The target was PTS sugar transporter subunit IIA, from Bacillota.

Target sequence: VVAPFDGTIVTLFPTTHALGLISDNGTELLIHIGIDTVQLEGEGFEAFVKQGDRVKKGQTLVTFDLEGIKKAGFSTQIPIVVTNTADYLDIL

Starting antibody Fv, numbered sequentially along each chain: VH: EVQLVESGGGLVQPGGSLRLSCAASGFTFPLYYIHWVRQAPGKGLEWVAYIWPIFGDTYYADSVKGRFTISADTSKNTAYLQMNSLRAEDTAVYYCARVNVVAEPPTWGADYWGQGTLVTVSS VL: DIQMTQSPSSLSASVGDRVTITCRASQSVSDYLAWYQQKPGKAPKLLIYSASSLQSGVPSRFSGSRSGTDFTLTISSLQPEDFATYYCQQNYREPYTFGQGTKVEIK

Here is the predicted structure of the unmutated complex.
Amino acid sequence: VVAPFDGTIVTLFPTTHALGLISDNGTELLIHIGIDTVQLEGEGFEAFVKQGDRVKKGQTLVTFDLEGIKKAGFSTQIPIVVTNTADYLDIL
Amino acid sequence: EVQLVESGGGLVQPGGSLRLSCAASGFTFPLYYIHWVRQAPGKGLEWVAYIWPIFGDTYYADSVKGRFTISADTSKNTAYLQMNSLRAEDTAVYYCARVNVVAEPPTWGADYWGQGTLVTVSS
Amino acid sequence: DIQMTQSPSSLSASVGDRVTITCRASQSVSDYLAWYQQKPGKAPKLLIYSASSLQSGVPSRFSGSRSGTDFTLTISSLQPEDFATYYCQQNYREPYTFGQGTKVEIK
């Protein structure tokens, strides 16, 4: 998962399966990696950023073990929500 | 103003069931965690479960896993705690609470609580 | 599960005293720790989030700090309305466990 814009990491979940960003123009996103993947308790996820970090478009934020998620029986869909509107985006 | 109101508590026999409701208003309900926290009479606080309605994430304490089910109806801004196979040790005041994990800044603390609803499990 | 050990279990203090309550995590929780105040018959109230950040509307006599896995809530000058039970909670990893509580009594 890479940054879709220049901005700031607002929240990075300790399990690393979800994170929140705000762009320099004020767009707020929530990114959730997989469905029910909180149950993996961080296994297969690696963070390259911390809460509060400045990021640039294209910068790597989080990597995840796609095959491990599938083998554990979870969906690999990545819902993205714009929190200053009620929009949803699926990626994958 | 942010408001949470629990309902559905009462007296039930061991092995019985109850469904608690947590009606929310004054905030964008699907974006926040809703937690259930219980307190047995004269005892401390015990975290029970949460739901993150927008993504459907749930998590349960081991003491209730398999017996309790948390759910949400985003059209009604309401979370539910279905409690099955109730035991005497489930006797407590049950609170629902909102937790900000989203933005400005995320606190991860329960900043708004309902008044609590009493569940008594007794034969 | 991450265990939160809170001490003391109770204390008695006079108005104006400096009161310190400690909470120790069994493993690292980073700064994901909250402090709550609960008065009899009432829901808990958030005082401190992220180990040291003061919740809006909370008096400045309350403060929180962290040293490793040890967390401290301090009341710099105890007031009569601070008679309550105080809880810590880690919110780093599920289950989000509470400490067992500290009852603060006014002498």

Every structure and outcome here came from computational prediction, and none was tested by experiment.

## Design 1

We began with heavy-chain phenylalanine 55 to histidine, tyrosine 59 to arginine and glutamate 104 to glycine. This design was flagged as probably far looser than its parent, the starting antibody, and was dropped. Heavy-chain Phe55 had nestled among target Leu30, His32, Pro79 and Val81, while Tyr59 had met target Gln39 and Glu41, and Glu104 had only grazed target Val10. Histidine may have been too polar for that largely hydrophobic site, but no reliable complex emerged to show what had happened.

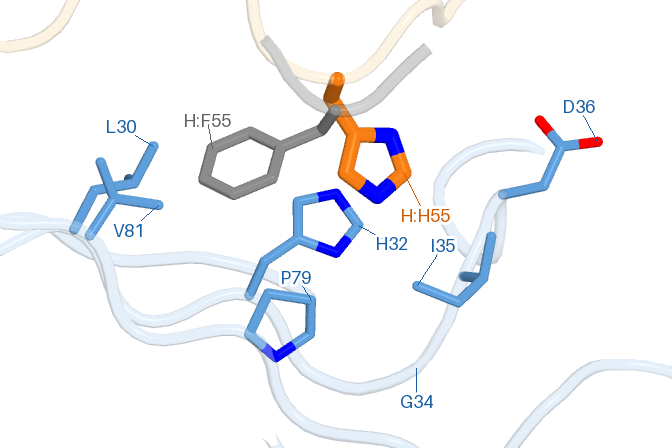
Heavy-chain phenylalanine 55 to histidine near target Leu30, His32, Pro79 and Val81, with the old side chain gray, the new one orange and target residues blue. Each close-up shows one of several predicted models, with close polar atoms joined by dashes; some don't hold up in repeat predictions, and the text doesn't count them.

## Design 2

Heavy-chain tyrosine 59 to glutamate, on its own, was predicted to lower affinity sharply and was discarded. The tyrosine had rested against target Gln39 and hydrogen-bonded to target Glu41. The new complex could not be modelled with confidence, but placing one carboxylate beside another plausibly turned attraction into repulsion.

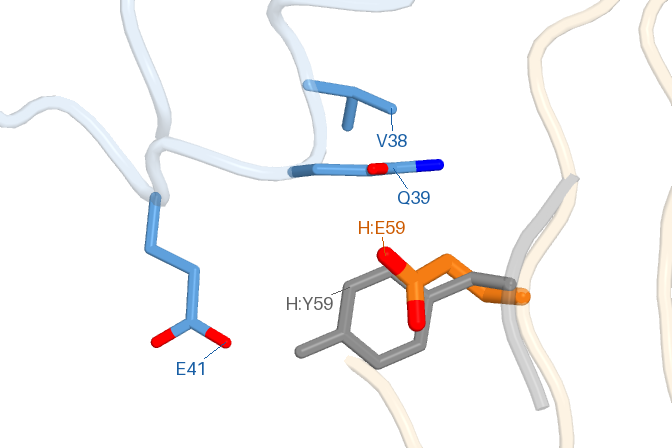
Heavy-chain tyrosine 59 to glutamate near target Val38, Gln39 and Glu41.

## Design 3

In CDR-H3 came heavy-chain alanine 103 to arginine, glutamate 104 to leucine and proline 106 to valine. According to the structural model, these increased binding, and the design became the parent.

Where alanine had merely brushed target Val10, heavy-chain Arg103 formed a salt bridge with target Glu28 and hydrogen-bonded to the backbone and side chain of target Thr83. Heavy-chain Leu104 settled against target Val10, while Val106 kept the proline's contact with target Thr11 but let go of Val10. Heavy-chain Val102 also reached target Thr83. The charge pairing looked attractive, though this design could not apportion the credit.

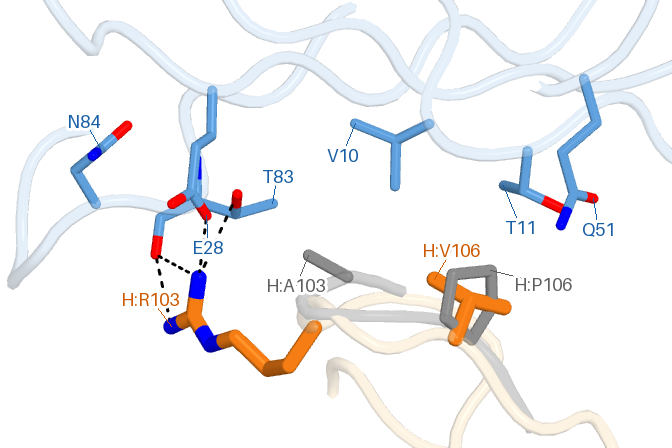
Heavy-chain proline 106 to valine and alanine 103 to arginine near target Val10, Thr11, Glu28 and Thr83.

## Design 4

With heavy-chain valine 102 to phenylalanine, the predicted interaction was strengthened, and this became the parent. Both side chains touched target Leu30 and Thr83, and heavy-chain Arg103 actually lost its hydrogen bond to the Thr83 side chain. The larger ring probably covered the same nonpolar surface more fully.

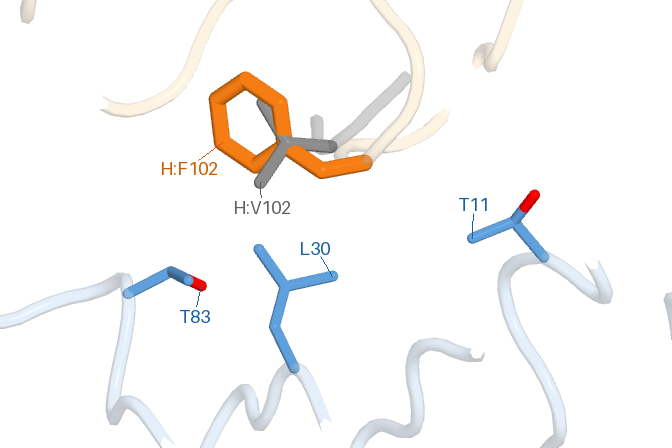
Heavy-chain valine 102 to phenylalanine near target Thr11, Leu30 and Thr83.

## Design 5

Heavy-chain isoleucine 54 to leucine, aspartate 57 to asparagine and leucine 104 to valine gave a design flagged as probably much looser, so the parent stayed. Heavy-chain positions 54 and 104 kept their respective partners, target Val81 and Val10. Heavy-chain Asp57 had hydrogen-bonded to target His17 and His32. Asparagine removed a like-charge encounter with target Asp36 but lost the His17 bond, and heavy-chain Trp52 slipped off target Ala18. New hydrogen bonds elsewhere apparently did not compensate.

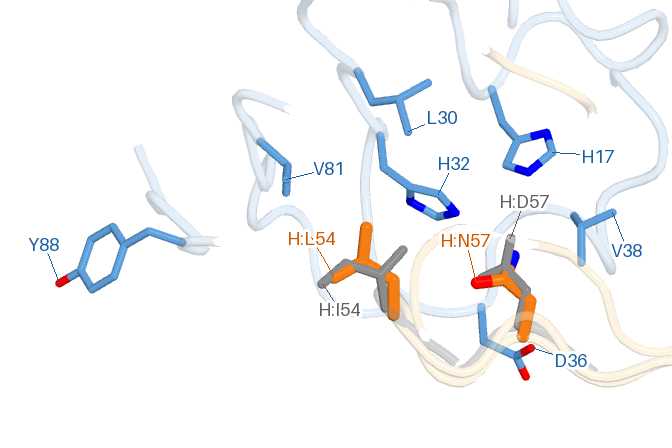
Heavy-chain aspartate 57 to asparagine and isoleucine 54 to leucine near target His17, His32, Asp36 and Val81.

## Design 6

Next were heavy-chain tyrosine 33 to glutamate and tyrosine 59 to arginine, with light-chain serine 30 to aspartate. Together they were predicted to roughly preserve affinity, and the parent was retained.

Heavy-chain Arg59 made a salt bridge with target Glu41, hydrogen-bonded to Gln39 and lay against Val38. However, heavy-chain Glu33 largely gave up the tyrosine's contact with target Phe13, and light-chain Arg93 lost its backbone bonds to target Pro14 and Glu41. Light-chain position 30 had no lasting contact either way. Gains and losses may have cancelled.

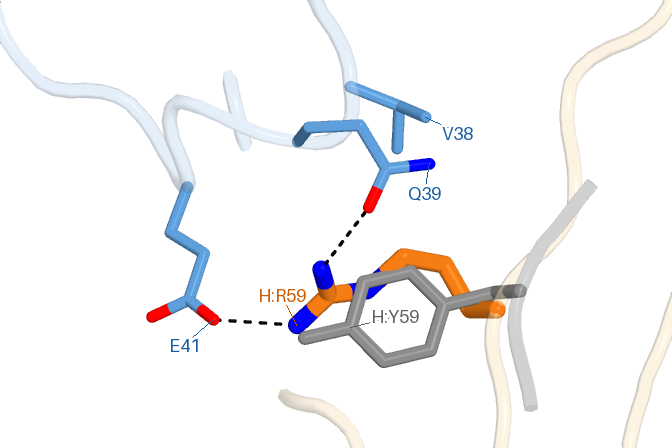
Heavy-chain tyrosine 59 to arginine near target Val38, Gln39 and Glu41.

## Design 7

According to the model, heavy-chain tryptophan 108 to tyrosine greatly decreased binding, and it was rejected. The tryptophan had lain across target Phe13 and Pro14. Tyrosine left both, hydrogen-bonding instead to target Thr11 and Gln51. This suggested that burying that hydrophobic loop was worth more than polar bonds that water could also supply.

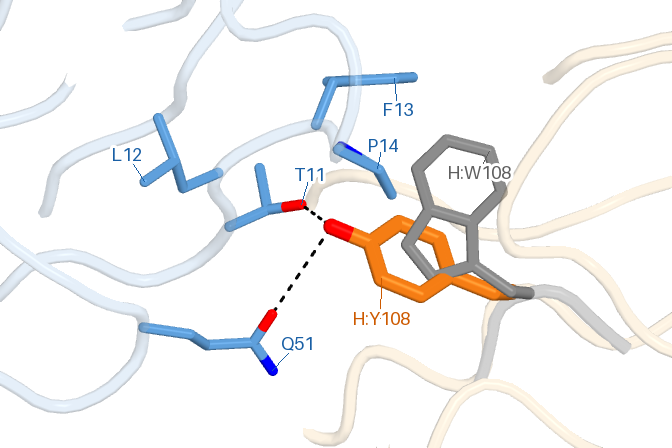
Heavy-chain tryptophan 108 to tyrosine near target Thr11, Phe13, Pro14 and Gln51.

## Design 8

With heavy-chain tyrosine 33 to leucine, tyrosine 59 to asparagine and tryptophan 108 to phenylalanine, the computed interaction was weakened, and the parent stood. Heavy-chain Leu33 lost target Phe13, Asn59 scarcely reached target Gln39, and Phe108 held target Phe13 but not Pro14. Light-chain Arg93 again lost its backbone bonds. Each replacement shrank a side chain, and the resulting gaps probably added up.

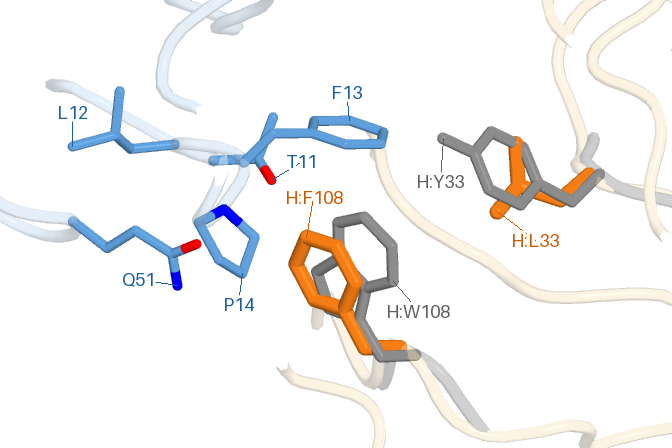
Heavy-chain tryptophan 108 to phenylalanine and tyrosine 33 to leucine near target Phe13 and Pro14.

## Design 9

Heavy-chain arginine 103 to leucine was flagged as probably looser than the parent and was not kept. Leucine could supply neither the salt bridge to target Glu28 nor the hydrogen bond to the target's Thr83 backbone. Because it came alone, this replacement supported a real role for the arginine within the model.

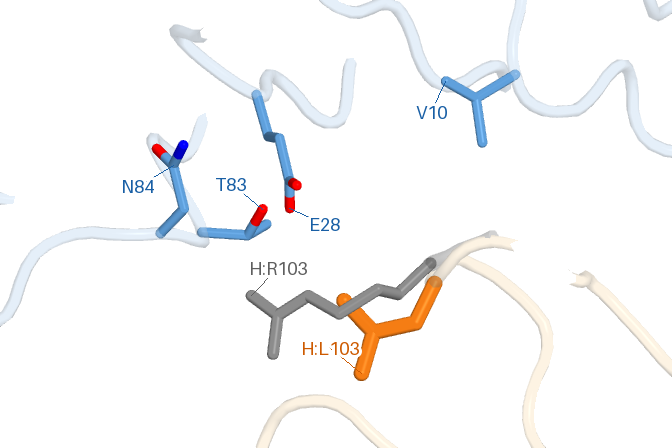
Heavy-chain arginine 103 to leucine near target Glu28 and Thr83.

## Design 10

Heavy-chain tyrosine 33 to glutamate, phenylalanine 102 to valine and valine 106 to isoleucine were predicted to lower affinity, leaving the parent in place. Heavy-chain Ile106 added target Val10 to its Thr11 contact, but Val102 lost target Thr83 and Glu33 only skimmed target Phe13. Light-chain Tyr32 also lost its bond to the target's Leu12 backbone. The result was consistent with the preference for phenylalanine in design 4.

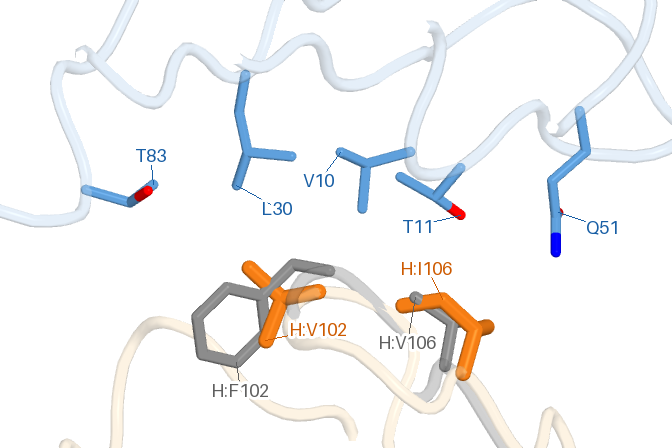
Heavy-chain phenylalanine 102 to valine and valine 106 to isoleucine near target Val10, Thr11, Leu30 and Thr83.

## Design 11

Then came heavy-chain isoleucine 54 to valine and tyrosine 59 to arginine, with light-chain glutamate 94 to serine. The model indicated increased binding, and this became the parent.

Heavy-chain Val54 still touched target Val81, and Arg59 again engaged target Val38, Gln39 and Glu41, salt bridge included. Light-chain Ser94 gave up faint contacts with target Thr15 and Val38, and heavy-chain Asp57 no longer sat close to target Asp36. Adding positive charge and removing negative charge plausibly suited this acidic patch. Still, the same arginine had appeared in designs 1 and 6 without a net gain, so the credit belonged to the combination.

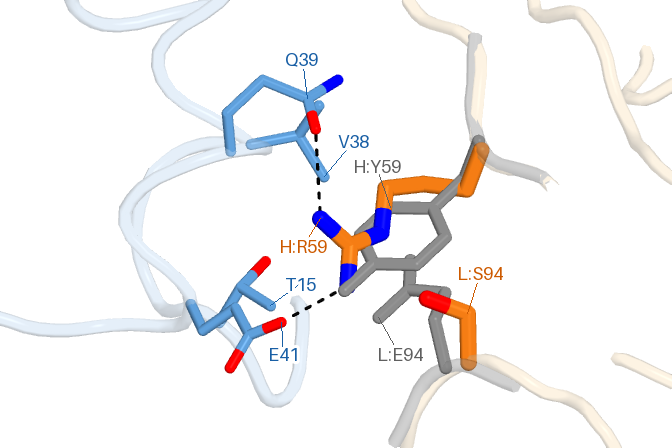
Heavy-chain tyrosine 59 to arginine and light-chain glutamate 94 to serine near target Thr15, Val38, Gln39 and Glu41.

## Design 12

With heavy-chain tyrosine 33 to glutamate and aspartate 57 to asparagine, plus light-chain tyrosine 32 to glutamate, the predicted interaction was greatly weakened, and we kept the parent. The light-chain tyrosine had bonded to the target's Leu12 backbone and covered Pro14, and glutamate did neither. Heavy-chain Glu33 withdrew from target Phe13. Heavy-chain Asn57 kept its hydrogen bonds to target His17 and His32, although both it and Trp52 lost close packing against His32. Stripping aromatic rings from the target's Phe13 loop was a plausible cause, but was not isolated.

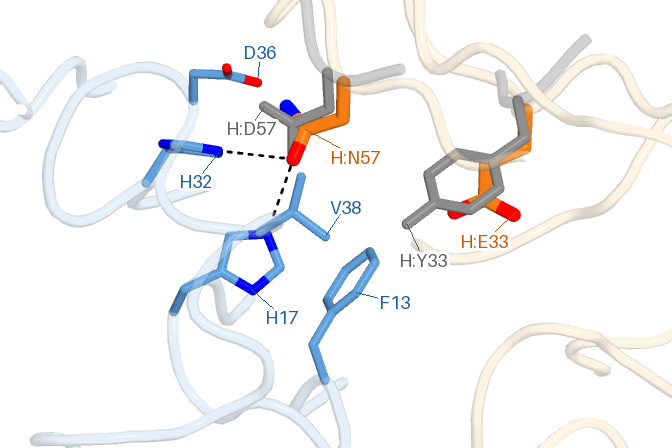
Heavy-chain aspartate 57 to asparagine and tyrosine 33 to glutamate near target Phe13, His17 and His32.

## Design 13

Heavy-chain tyrosine 33 to glutamate, tryptophan 52 to tyrosine and arginine 103 to leucine were flagged as probably loosening the complex, and were set aside. Heavy-chain Trp52 had spanned target Phe13, Ala18, Leu30 and His32, whereas the smaller tyrosine reached only Phe13. Heavy-chain Glu33 again hardly met that ring, and Leu103 forfeited the salt bridge to target Glu28. Since that leucine was unfavorable alone, the cost of losing tryptophan remained uncertain.

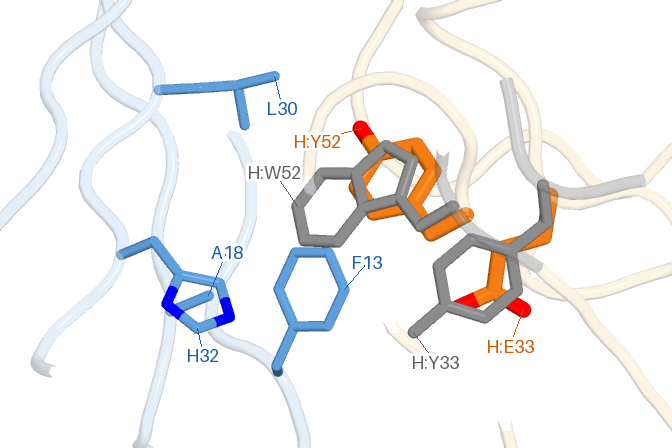
Heavy-chain tryptophan 52 to tyrosine and tyrosine 33 to glutamate near target Phe13, Ala18, Leu30 and His32.

## Design 14

Heavy-chain valine 101 to alanine came with light-chain tyrosine 32 to phenylalanine and tyrosine 92 to arginine. The set was predicted to lower affinity and was not adopted. Heavy-chain Ala101 stayed against target Phe13 and gained a backbone hydrogen bond to target Thr11. Light-chain Phe32 still covered target Pro14 but lacked the hydroxyl that had bonded to the Leu12 backbone. Light-chain Arg92 nearly abandoned Pro14, and Arg93 lost its backbone bonds, so the light chain's grip seemed the likelier problem.

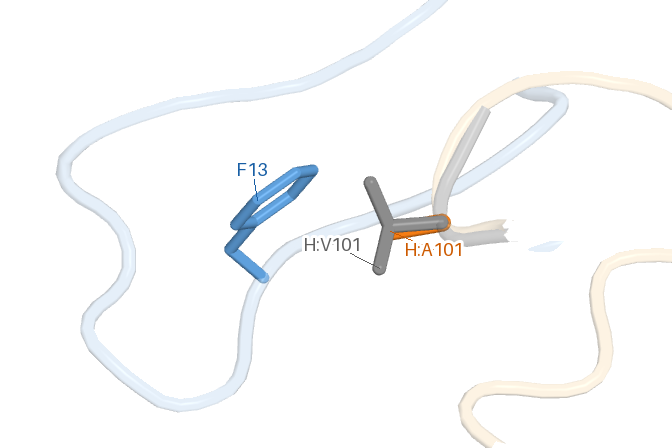
Heavy-chain valine 101 to alanine near target Phe13.

## Design 15

According to the model, heavy-chain leucine 104 to glutamate left binding essentially unaffected, and the parent remained. Restoring the original residue reduced the contact with target Val10 to a graze. That contact evidently mattered little, suggesting that the gain in design 3 came mainly from its other replacements.

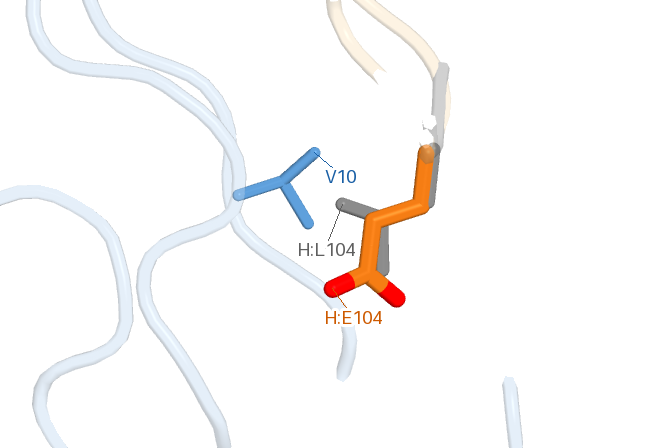
Heavy-chain leucine 104 to glutamate near target Val10.

## Design 16

With heavy-chain phenylalanine 55 to tyrosine and tryptophan 108 to phenylalanine, plus light-chain tyrosine 92 to tryptophan, the computed interaction was much weakened, and the design was dropped. All the rings kept their partners, and heavy-chain Tyr55 even hydrogen-bonded to the backbone of target Leu30 and Pro79. Light-chain Arg93 lost its bond to target Glu41 but gained contact with Thr15. These contacts did not explain so large a decline, though burying a hydroxyl or shrinking the tryptophan might have been costly.

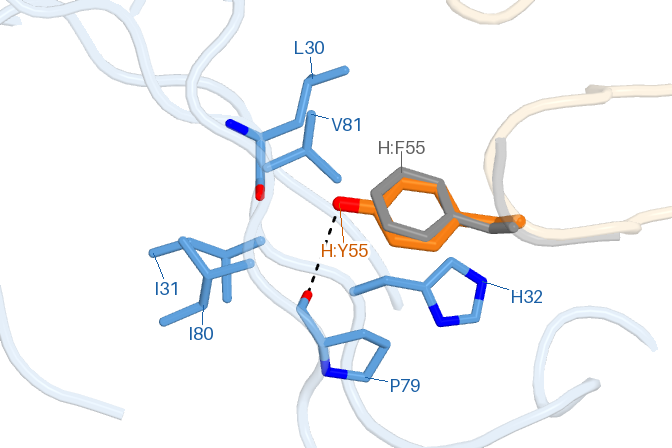
Heavy-chain phenylalanine 55 to tyrosine near target Leu30, His32, Pro79 and Val81.

## What the target wanted

The best was design 11, predicted to bind far better than the starting antibody. It carried heavy-chain Val54, Arg59, Phe102, Arg103, Leu104 and Val106, with light-chain Ser94.

Final sequence: VH: EVQLVESGGGLVQPGGSLRLSCAASGFTFPLYYIHWVRQAPGKGLEWVAYIWPVFGDTRYADSVKGRFTISADTSKNTAYLQMNSLRAEDTAVYYCARVNVFRLPVTWGADYWGQGTLVTVSS VL: DIQMTQSPSSLSASVGDRVTITCRASQSVSDYLAWYQQKPGKAPKLLIYSASSLQSGVPSRFSGSRSGTDFTLTISSLQPEDFATYYCQQNYRSPYTFGQGTKVEIK

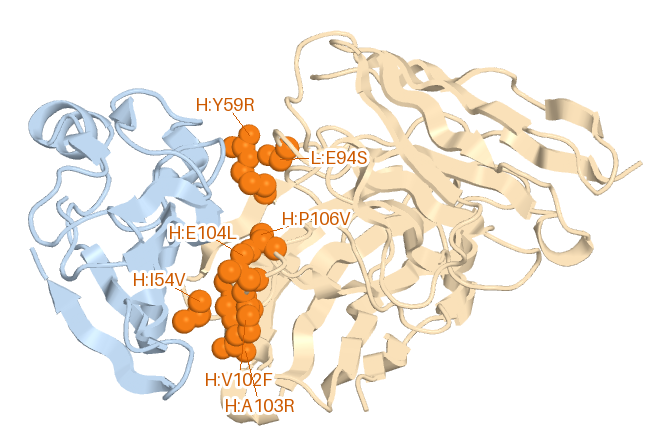
The whole final complex, with the target pale blue, the antibody pale orange and side chains differing from the start as orange spheres.

The predictions favored large aromatic side chains over the target's nonpolar surface. The clearest cases were heavy-chain Trp108 on target Phe13 and Pro14, and heavy-chain Phe102 on target Leu30 and Thr83. Heavy-chain Tyr33, Trp52 and Phe55 and light-chain Tyr32 and Tyr92 also seemed worth keeping, although they were only replaced in combinations.

Around that surface, the predictions favored polar partners: heavy-chain Arg103 for target Glu28, probably heavy-chain Arg59 for target Glu41, and, less certainly, heavy-chain Asp57 for target His17 and His32. Heavy-chain position 104 accepted either leucine or glutamate. The things to avoid were an acid facing target Glu41, the loss of the arginine facing Glu28, and smaller or more polar rings that traded hydrophobic coverage for extra hydrogen bonds.